User: The target is the bifunctional inhibitor/plant lipid transfer protein/seed storage helical domain-containing protein from Phaseolus vulgaris.

Target sequence: MVWPTRLSEGQMPASCDEYNPLFSPCVPYLVNPDFGIPSPRCCAGAAQVFGKANNPAAIQKLCTCLVVTMPSLSFKPQKLTQLSAACKIKLLFPIDKCIKA

Starting antibody Fv: VH: EVQLVESGGGLVQPGGSLRLSCAASGFTSSDLDMHWVRQAPGKGLEWVAYIIAEYSYTSYADSVKGRFTISADTSKNTAYLQMNSLRAEDTAVYYCARVSDGDGEYIDYWGQGTLVTVSS VL: DIQMTQSPSSLSASVGDRVTITCRASQSIGDSLAWYQQKPGKAPKLLIYSASSLQSGVPSRFSGSRSGTDFTLTISSLQPEDFATYYCQQYAGLPYTFGQGTKVEIK

A model of the two together, with the target as the first chain:
Amino acid sequence: MVWPTRLSEGQMPASCDEYNPLFSPCVPYLVNPDFGIPSPRCCAGAAQVFGKANNPAAIQKLCTCLVVTMPSLSFKPQKLTQLSAACKIKLLFPIDKCIKA
Amino acid sequence: EVQLVESGGGLVQPGGSLRLSCAASGFTSSDLDMHWVRQAPGKGLEWVAYIIAEYSYTSYADSVKGRFTISADTSKNTAYLQMNSLRAEDTAVYYCARVSDGDGEYIDYWGQGTLVTVSS
Amino acid sequence: DIQMTQSPSSLSASVGDRVTITCRASQSIGDSLAWYQQKPGKAPKLLIYSASSLQSGVPSRFSGSRSGTDFTLTISSLQPEDFATYYCQQYAGLPYTFGQGTKVEIK
């Protein structure tokens, strides 16, 4: 199972390339509602991704990239909230609302 | 040939400090993705700490959080465990262990271990 | 945290016996379970990863299986070099946790 950039990447904006290798380990967790534990590499990558979202422009960029990516993976916004909690990452913004838009 | 060599163990009084080193060589990947696992005399295995140097990611067992610090020097392919405020229950053989390069994040190589004895 | 309950804590067996050791995870971990062998004074050695995959260089008499959250290590015909302590370990999430160990002794 791979991040969309491996199979259908041609649709992802170039500005989102920095997130792909960081979030790729999280794909098994995000797309599988029954796989309940994010791996250590997933948590490490997620911490860097969410850490970059520390100002309004960075938050908007992350939200844009998630909106482009989420439909192709069919993951639920709740999995992102669960991910941050399971990895003990403090989010400075409501990431689930960014995807619901 | 792959090797993990721990060093820095020894006898220390309660409240003291030690710094363990784990030198890695012979691996095809340059990533330092390393665990420390300890084993008290006659007891089972207990995970202690984890580092992914590339991500500046660290994680600790609750029993050592705030007292131990894991770090890495990628230029030397070496991971470290700084142990402060040592207690008698920290007495153990400390192993460094490498995560597999494969699909899983399982440990596939262990060092020989270094003994830490905390005794008054 | 994920608890790994390993049983039995020890067993006595003869060369040639079939030996089974079990571990139960307190929650779903998928196939993210490894089995290690440890001889006195030595580091653990990986036997099985991903619940059932045999590590390179490990004899085929070792096998692993999963049923839900129950995991089994089997030694089909015990050999003299197999007398050791065995540990399961989940690597689905941190903190990594180990079973309490099973000491396999000669009868």
């Amino acid at each position: 199972m791979v991040w969309p950039t491996r199979l259908s990447e041609g649709q992802m904006p170039a500005s989102c390339d920095e997130y792909n290798p960081l979030f790729s380990p999280c794909v098994p967790y995000l797309v599988n509602p029954d796989f309940g534990i994010p791996s250590p590499r997933c948590c490490a990558g997620a911490a860097q991704v969410f850490g970059k979202a520390n100002n309004p422009a960075a938050i908007q960029k992350l939200c844009t990239c998630l909106v482009v990516t989420m439909p192709s993976l069919s993951f639920k916004p709740q999995k992102l909230t669960q991910l941050s909690a399971a990895c003990k990452i403090k989010l400075l913004f409501p990431i689930d609302k960014c995807i619901k838009a | 040939e792959v090797q993990l060599v721990e060093s820095g163990g020894g006898l220390v009084q309660p409240g003291g400090s030690l710094r363990l080193s784990c030198a890695a060589s012979g691996f095809t990947s340059s990533d330092l993705d390393m665990h420390w696992v300890r084993q008290a005399p006659g007891k089972g295995l207990e995970w202690v700490a984890y580092i992914i140097a590339e991500y500046s990611y660290t994680s600790y067992a609750d029993s050592v959080k705030g007292r131990f610090t894991i770090s890495a020097d990628t230029s030397k392919n070496t991971a470290y465990l700084q142990m402060n405020s040592l207690r008698a229950e920290d007495t153990a053989v400390y192993y460094c262990a490498r995560v597999s390069d494969g699909d899983g994040e399982y440990i596939d190589y262990w060092g020989q271990g270094t003994l830490v004895t905390v005794s008054s | 945290d994920i608890q790994m309950t390993q049983s039995p804590s020890s067993l006595s067996a003869s060369v040639g016996d079939r030996v089974t050791i079990t571990c139960r995870a307190s929650q779903s971990i998928g196939d993210s379970l490894a089995w290690y062998q440890q001889k006195p004074g030595k580091a653990p050695k990986l036997l099985i990863y991903s619940a059932s995959s045999l590590q390179s260089g490990v004899p085929s008499r070792f096998s692993g299986s999963r049923s839900g959250t129950d995991f089994t290590l089997t030694i089909s015909s015990l050999q003299p070099e197999d007398f050791a302590t065995y540990y399961c370990q989940q690597y689905a999430g941190l903190p990594y946790t180990f079973g309490q160990g099973t000491k396999v002794e000669i009868k």

Reply: All structures and effects described here come from computation, not from experiment.

User: The first trial makes the swaps H:D33F, H:Y50L, L:L94Q and L:Y96D, where H: and L: mark the heavy and light chains, each numbered sequentially, and target residues have no prefix. Is this variant a stronger binder?

Reply: No, it is predicted to bind about as well. H:F33 trades a salt bridge with R41 for packing against P40 and R41. H:L50 and L:Q94 still touch P40, while L:D96 lets go of it and H:I52 gains it. The new packing may offset the losses. The starting design remains the current lead.

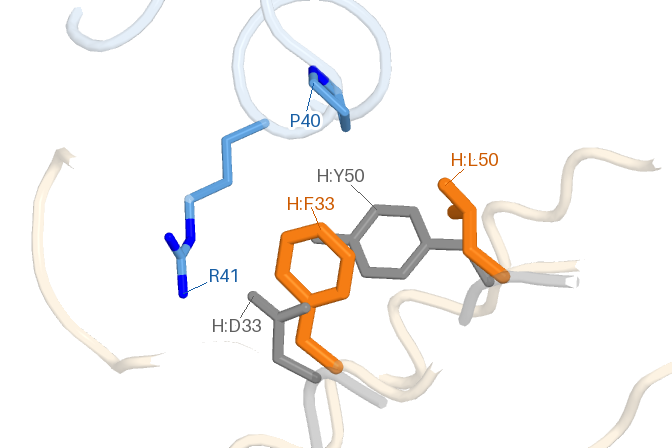
H:D33F and H:Y50L beside P40 and R41, with old side chains gray, new ones orange and target residues blue. Throughout, dashed lines are the polar contacts of just the one model drawn; the discussion ignores those that don't recur across predictions.

User: Could H:S56Q with H:E105I weaken the interaction with the target?

Reply: Yes, it is predicted to weaken it greatly, and no reliable complex emerges. H:S56 only grazes Q48, but H:E105 hydrogen bonds to S39 and the R41 backbone and rests against R41. An isoleucine side chain cannot form those bonds, making that swap the likelier cause.

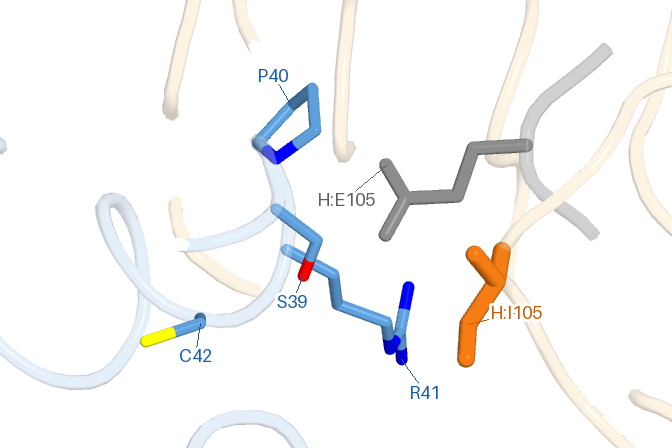
H:E105I with target residues S39, P40, R41 and C42.

User: Does combining H:A53S, H:Y55L, H:G102P and L:G30S weaken the interaction?

Reply: No, the modelled interaction tightens, and this becomes the current lead. L:S30 hydrogen bonds to D34 and lies against D34 and F35, where glycine made no lasting contact. H:L55 gives up tyrosine's packing with L22, G45 and Q48, but keeps A44 and the backbone hydrogen bond to Q48. H:S53 and H:P102 have no stable contacts, though the unchanged H:E54 gains a salt bridge to R41. No single swap can take the credit.

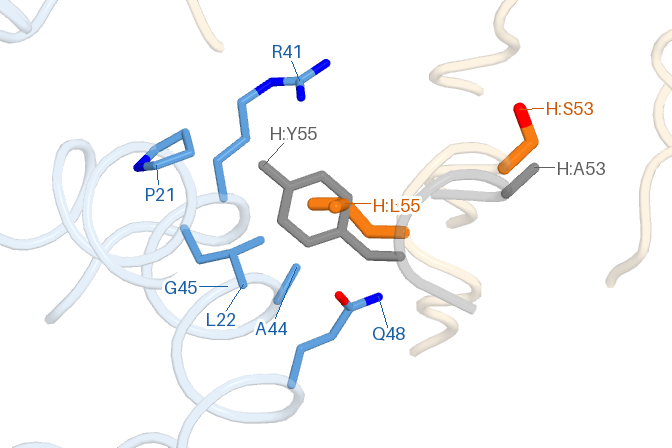
H:Y55L and H:A53S with target residues including L22, R41, A44 and Q48.

User: Say whether the set H:D33Y, H:Y57K, H:E105D and L:L94F hurts or helps binding.

Reply: It hurts predicted binding badly, leaving the antibody's placement uncertain. Tyrosine cannot keep the H:D33 salt bridge to R41, and the shorter H:D105 may not reach S39. The residues covering P40, C43 and A44 also change, so several causes are plausible.

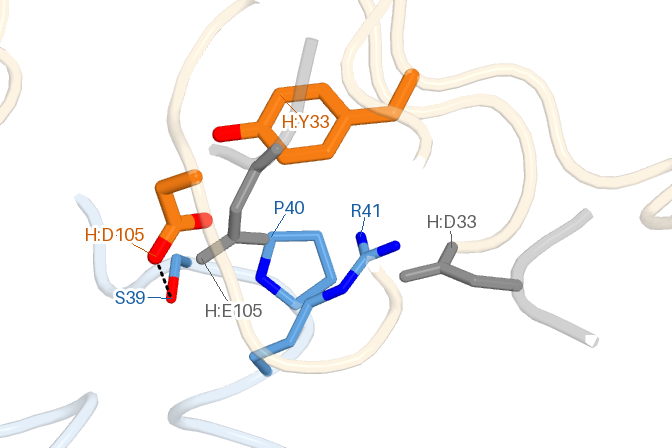
H:E105D and H:D33Y with target residues S39, P40 and R41.

User: Is the variant with H:D103T and L:G93S a stronger binder?

Reply: No, it is predicted to be much weaker. Neither residue at H:103 holds the target. L:G93 brushes I37, P38 and P40, and serine brushes only I37 and P40. Elsewhere, H:Y50 loses P40, and H:K65 leaves the similarly charged K88. Serine might shift the fit, but these changes hardly explain so large a drop.

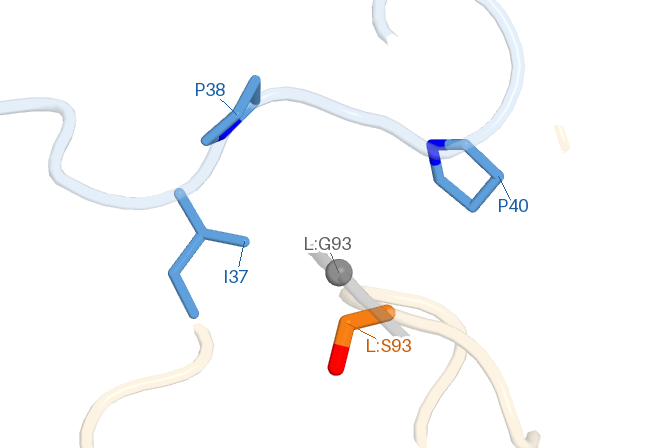
L:G93S with target residues I37, P38 and P40.

User: Could H:Y57I, H:D103V, H:E105N and L:S30V together weaken the interaction?

Reply: Yes, a large loss is expected, with no trustworthy bound structure. Valine lacks the hydroxyl that L:S30 offers D34, asparagine shortens and neutralizes H:E105 beside R41, and isoleucine removes the ring over C43 and A44. Any of these could contribute.

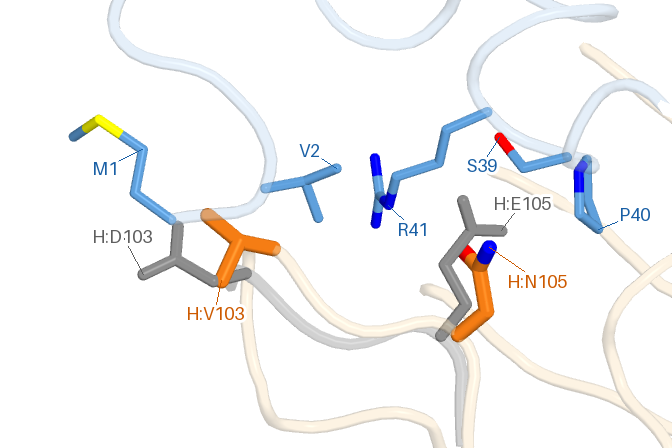
H:E105N and H:D103V, laid onto the earlier design's pose, with target residues M1, V2, S39, P40 and R41.

User: Does H:E105I with L:S30A weaken the interaction?

Reply: Yes, it sharply weakens the predicted interaction, and the complex cannot be modelled with confidence. Both swaps put nonpolar side chains at hydrogen bonding sites, one by S39 and R41, the other by D34. H:E105I now fares poorly with different partners, which suggests that the glutamate matters.

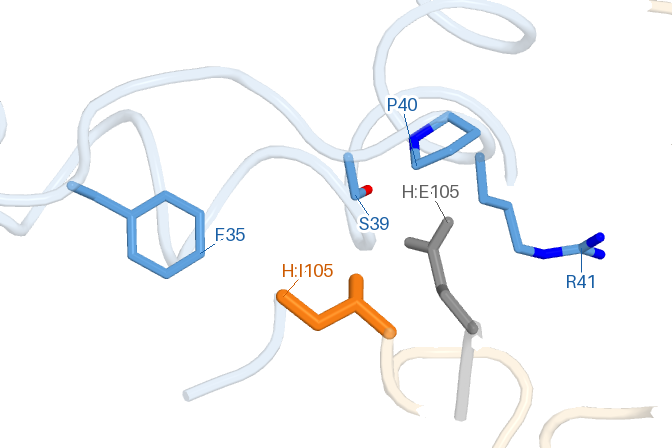
H:E105I with target residues F35, S39, P40 and R41.

User: Say whether H:D33A with H:E54Q hurts or helps binding.

Reply: It hurts greatly in the prediction, which finds no convincing binding arrangement. Both acids form salt bridges with R41 in the current lead, and both replacements are neutral. H:D33F was tolerated in the first trial, so the trouble may be losing the charges together, or losing them without a ring to pack in their place.

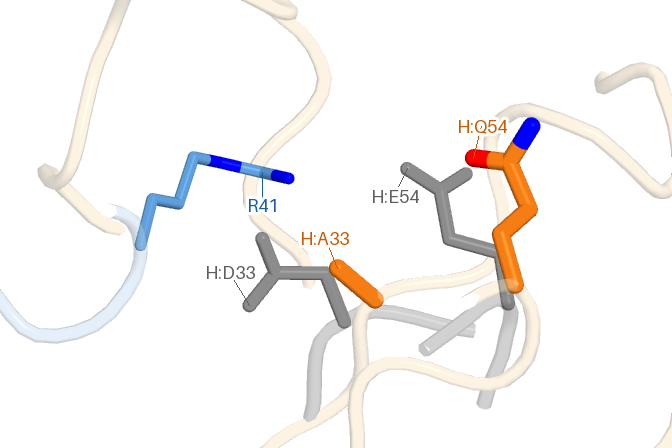
H:D33A and H:E54Q with target residue R41.

User: Is the variant with H:E54D, H:L55Q, H:E105M and L:L94M a stronger binder?

Reply: No, it is computed to be far weaker, and its contacts are unresolved. Methionine has roughly the reach of H:E105 but no carboxylate, suggesting that length alone is insufficient. The shorter acid facing R41 and the replaced leucines at A44 and P40 could also matter.

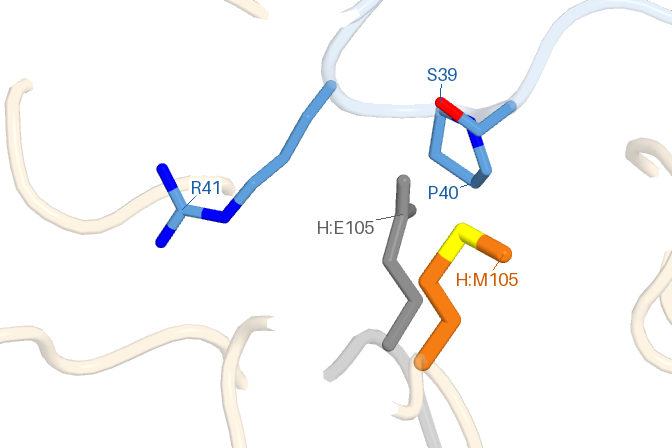
H:E105M with target residues S39, P40 and R41.

User: Could H:L55F with L:G93N weaken the interaction?

Reply: Yes, predicted binding falls steeply, with no dependable structure to inspect. H:L55 sits against A44, where the starting design accommodates an aromatic ring. Suspicion therefore leans toward L:G93N: as with serine earlier, the loop beside I37, P38 and P40 may need glycine's small size or flexibility.

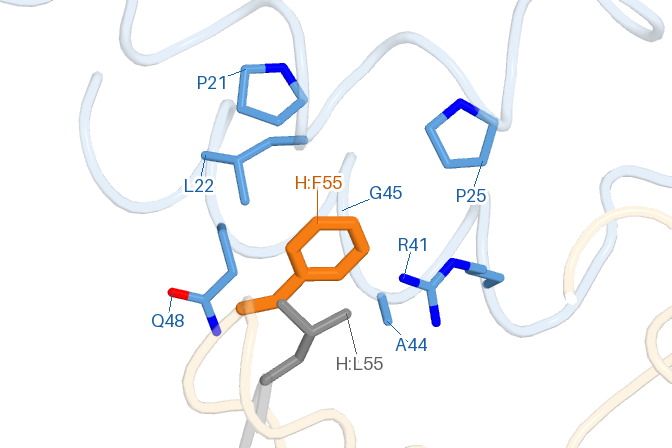
H:L55F with target residues including L22, A44, G45 and Q48.

User: Does H:S100T with L:Y91H weaken the interaction?

Reply: No, the predicted interaction tightens greatly, and both swaps enter the current lead. Neither new residue touches the target steadily; before, H:S100 had no stable contact and L:Y91 only skimmed P40. The gains lie elsewhere, in backbone-to-backbone hydrogen bonds from L:S28 to G36 and from L:S30 to D34. The effect seems indirect, perhaps through how the antibody loops settle, and cannot be assigned to either swap alone.

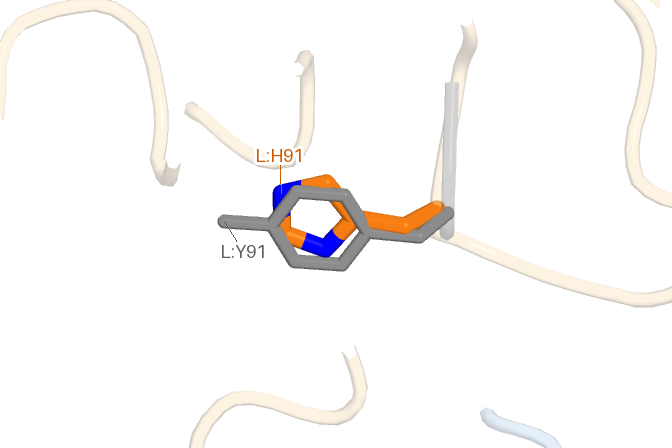
L:Y91H, with no target residue near enough to be drawn.

User: Say whether L:S30Y with L:A92L hurts or helps binding.

Reply: It hurts, according to the prediction. L:L92 packs against F35 and I37, where alanine made only glancing contacts, and L:Y30 bonds to the backbone of D34 and F35 while still touching F35. However, L:S28 loses its hydrogen bonds to D34, L:30 loses its backbone pairing with D34, and L:I2 loses I37. The added bulk seems to displace a better fit.

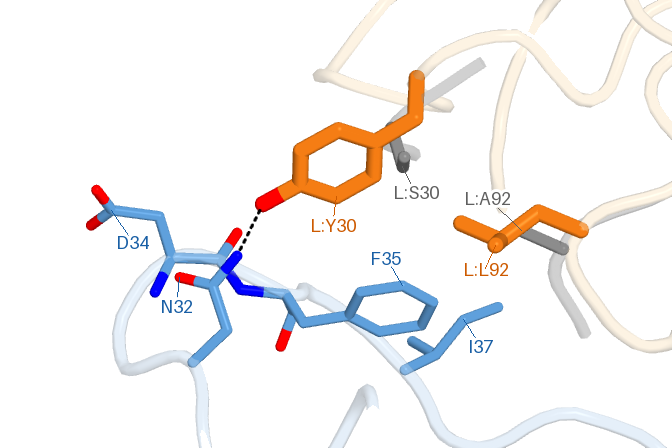
L:S30Y and L:A92L with target residues N32, D34, F35 and I37.

User: Is the variant with H:Y57G, H:P102L, L:S28Y and L:I29F a stronger binder?

Reply: No, it is expected to be weaker. H:G57 merely grazes A44, where tyrosine covered C43 and A44. H:L102 keeps the R41 contact that H:P102 makes in the current lead. L:Y28 loses serine's hydrogen bonds to D34 and G36, and L:F29 loses a faint touch on D34. That aspartate also loses L:S30 and a salt bridge with L:R66, so the new rings may disturb the whole surrounding network.

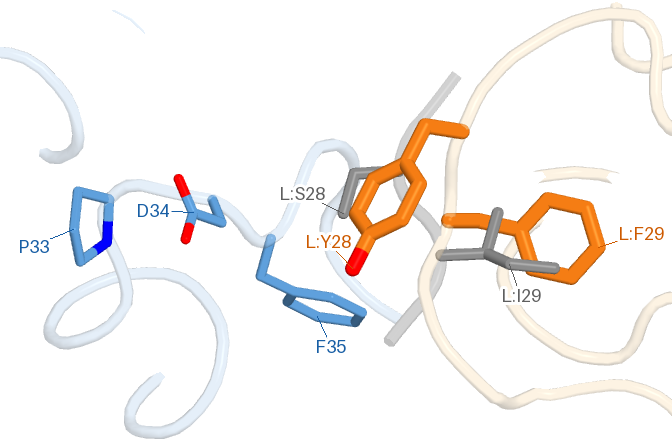
L:S28Y and L:I29F with target residues P33, D34 and F35.

User: Could H:Y57F with L:L94K weaken the interaction?

Reply: Yes, it is predicted to weaken it severely, and no binding mode is well supported. H:Y57F removes only a hydroxyl from the ring against C43 and A44. L:L94K puts a positive charge where leucine meets the nonpolar P40, which looks more disruptive, although a role for the hydroxyl cannot be excluded.

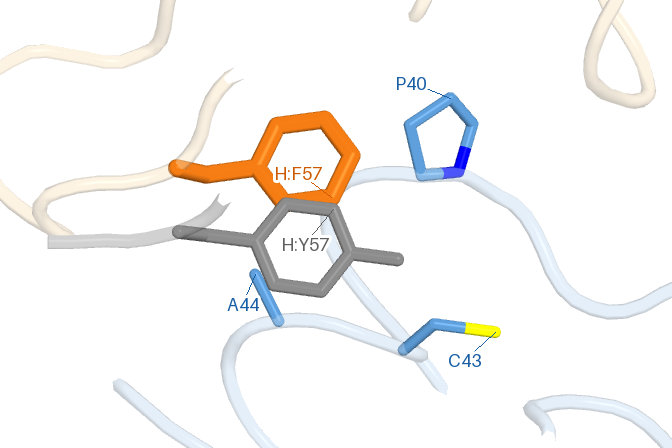
H:Y57F with target residues P40, C43 and A44.

User: Does H:S56G with L:S30G weaken the interaction?

Reply: Yes, it weakens the modelled interaction. H:56 has no lasting contact either way, but L:G30 loses the packing with D34 and F35 and the backbone bond to D34. L:S28 also loses its bond to the D34 backbone, H:Y57 leaves C43, and H:K65 moves away from K88. Serine at L:30 probably helps hold its loop in shape.

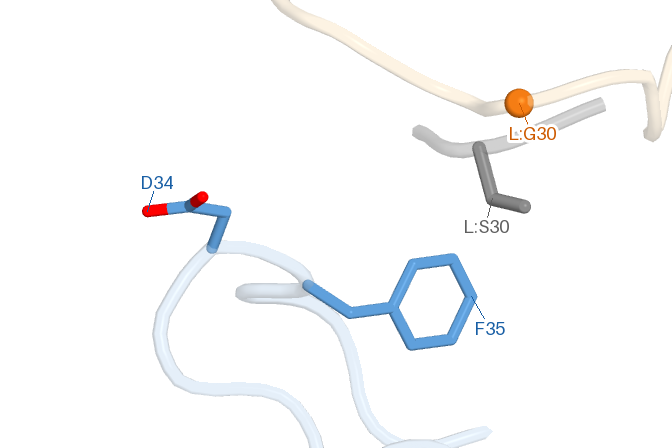
L:S30G with target residues D34 and F35.

User: Say whether H:L55Q with H:E105W hurts or helps binding.

Reply: It hurts computed binding heavily, and no credible complex forms in the model. Tryptophan is bulky and cannot accept hydrogen bonds from S39 and the R41 backbone as glutamate can. Glutamine also brings a polar group toward A44, which may add to the loss.

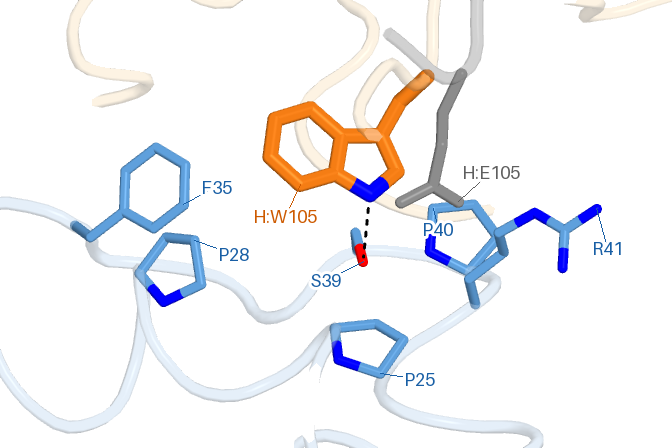
H:E105W with target residues including F35, S39, P40 and R41.

User: Is the variant with H:Y57W and L:I29M a stronger binder?

Reply: No, it is predicted to bind about as well. H:W57 keeps C43 and A44 and reaches P40, L:M29 turns a faint contact with D34 into a backbone hydrogen bond, and H:L55 gains packing with Q48. The extra contacts bring no clear benefit, so the current lead stays.

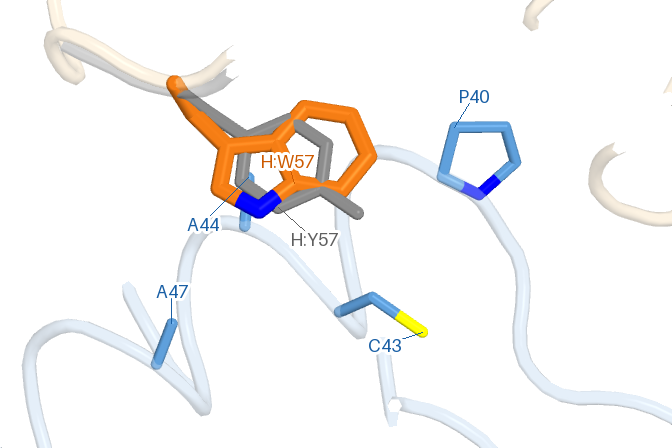
H:Y57W with target residues P40, C43, A44 and A47.

User: Could H:L55M with L:S28A weaken the interaction?

Reply: Unlikely; predicted binding stays similar, and the current lead is kept. H:M55 preserves the A44 contact and the backbone bond to Q48. L:A28 rests against D34 instead of hydrogen bonding to it, but retains the backbone pairing with G36, while H:E105 gains contact with P40. The L:S28 hydroxyl appears dispensable here.

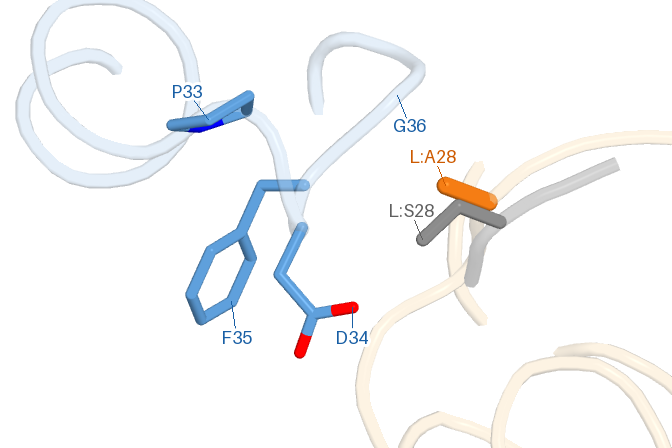
L:S28A with target residues P33, D34, F35 and G36.

User: Which design is best overall?

Reply: It is the one carrying H:A53S, H:Y55L, H:S100T, H:G102P, L:G30S and L:Y91H. It is predicted to bind far better than the start, with moderate confidence in the modelled interface.

Final sequence: VH: EVQLVESGGGLVQPGGSLRLSCAASGFTSSDLDMHWVRQAPGKGLEWVAYIISELSYTSYADSVKGRFTISADTSKNTAYLQMNSLRAEDTAVYYCARVTDPDGEYIDYWGQGTLVTVSS VL: DIQMTQSPSSLSASVGDRVTITCRASQSISDSLAWYQQKPGKAPKLLIYSASSLQSGVPSRFSGSRSGTDFTLTISSLQPEDFATYYCQQHAGLPYTFGQGTKVEIK

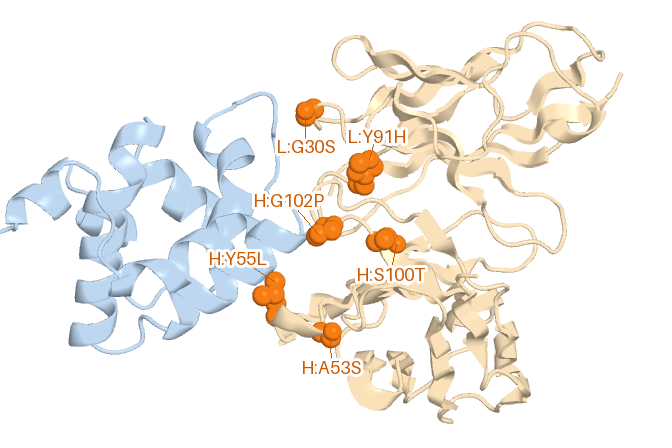
The whole final complex, with the target pale blue, the binder pale orange and side chains that differ from the start as orange spheres.

User: What does this target want from a binder?

Reply: The predictions favor acidic side chains around R41: H:D33 and H:E54 for salt bridges, and H:E105 for hydrogen bonds to S39 and the R41 backbone. Every variant replacing H:E105 fares far worse, though each also carries other swaps.

Along the helix, they favor nonpolar packing, with H:Y50, L:L94 and L:Y96 at P40, H:I52 and H:P102 at R41, leucine or methionine at H:55 against A44, and tyrosine or tryptophan at H:57 over C43 and A44.

At the target loop from D34 to I37, they favor serine at L:30 and a small residue at L:28, which allow the backbones to pair, supported by L:R66 at D34 and L:I2 at I37. H:T100 and L:H91 are favored as a pair despite making no steady contact.

The changes to avoid, all inferred from combined swaps, are stripping the acids around R41, replacing L:G93, placing lysine at L:94, and crowding the D34 loop with aromatic side chains at L:28 to L:30.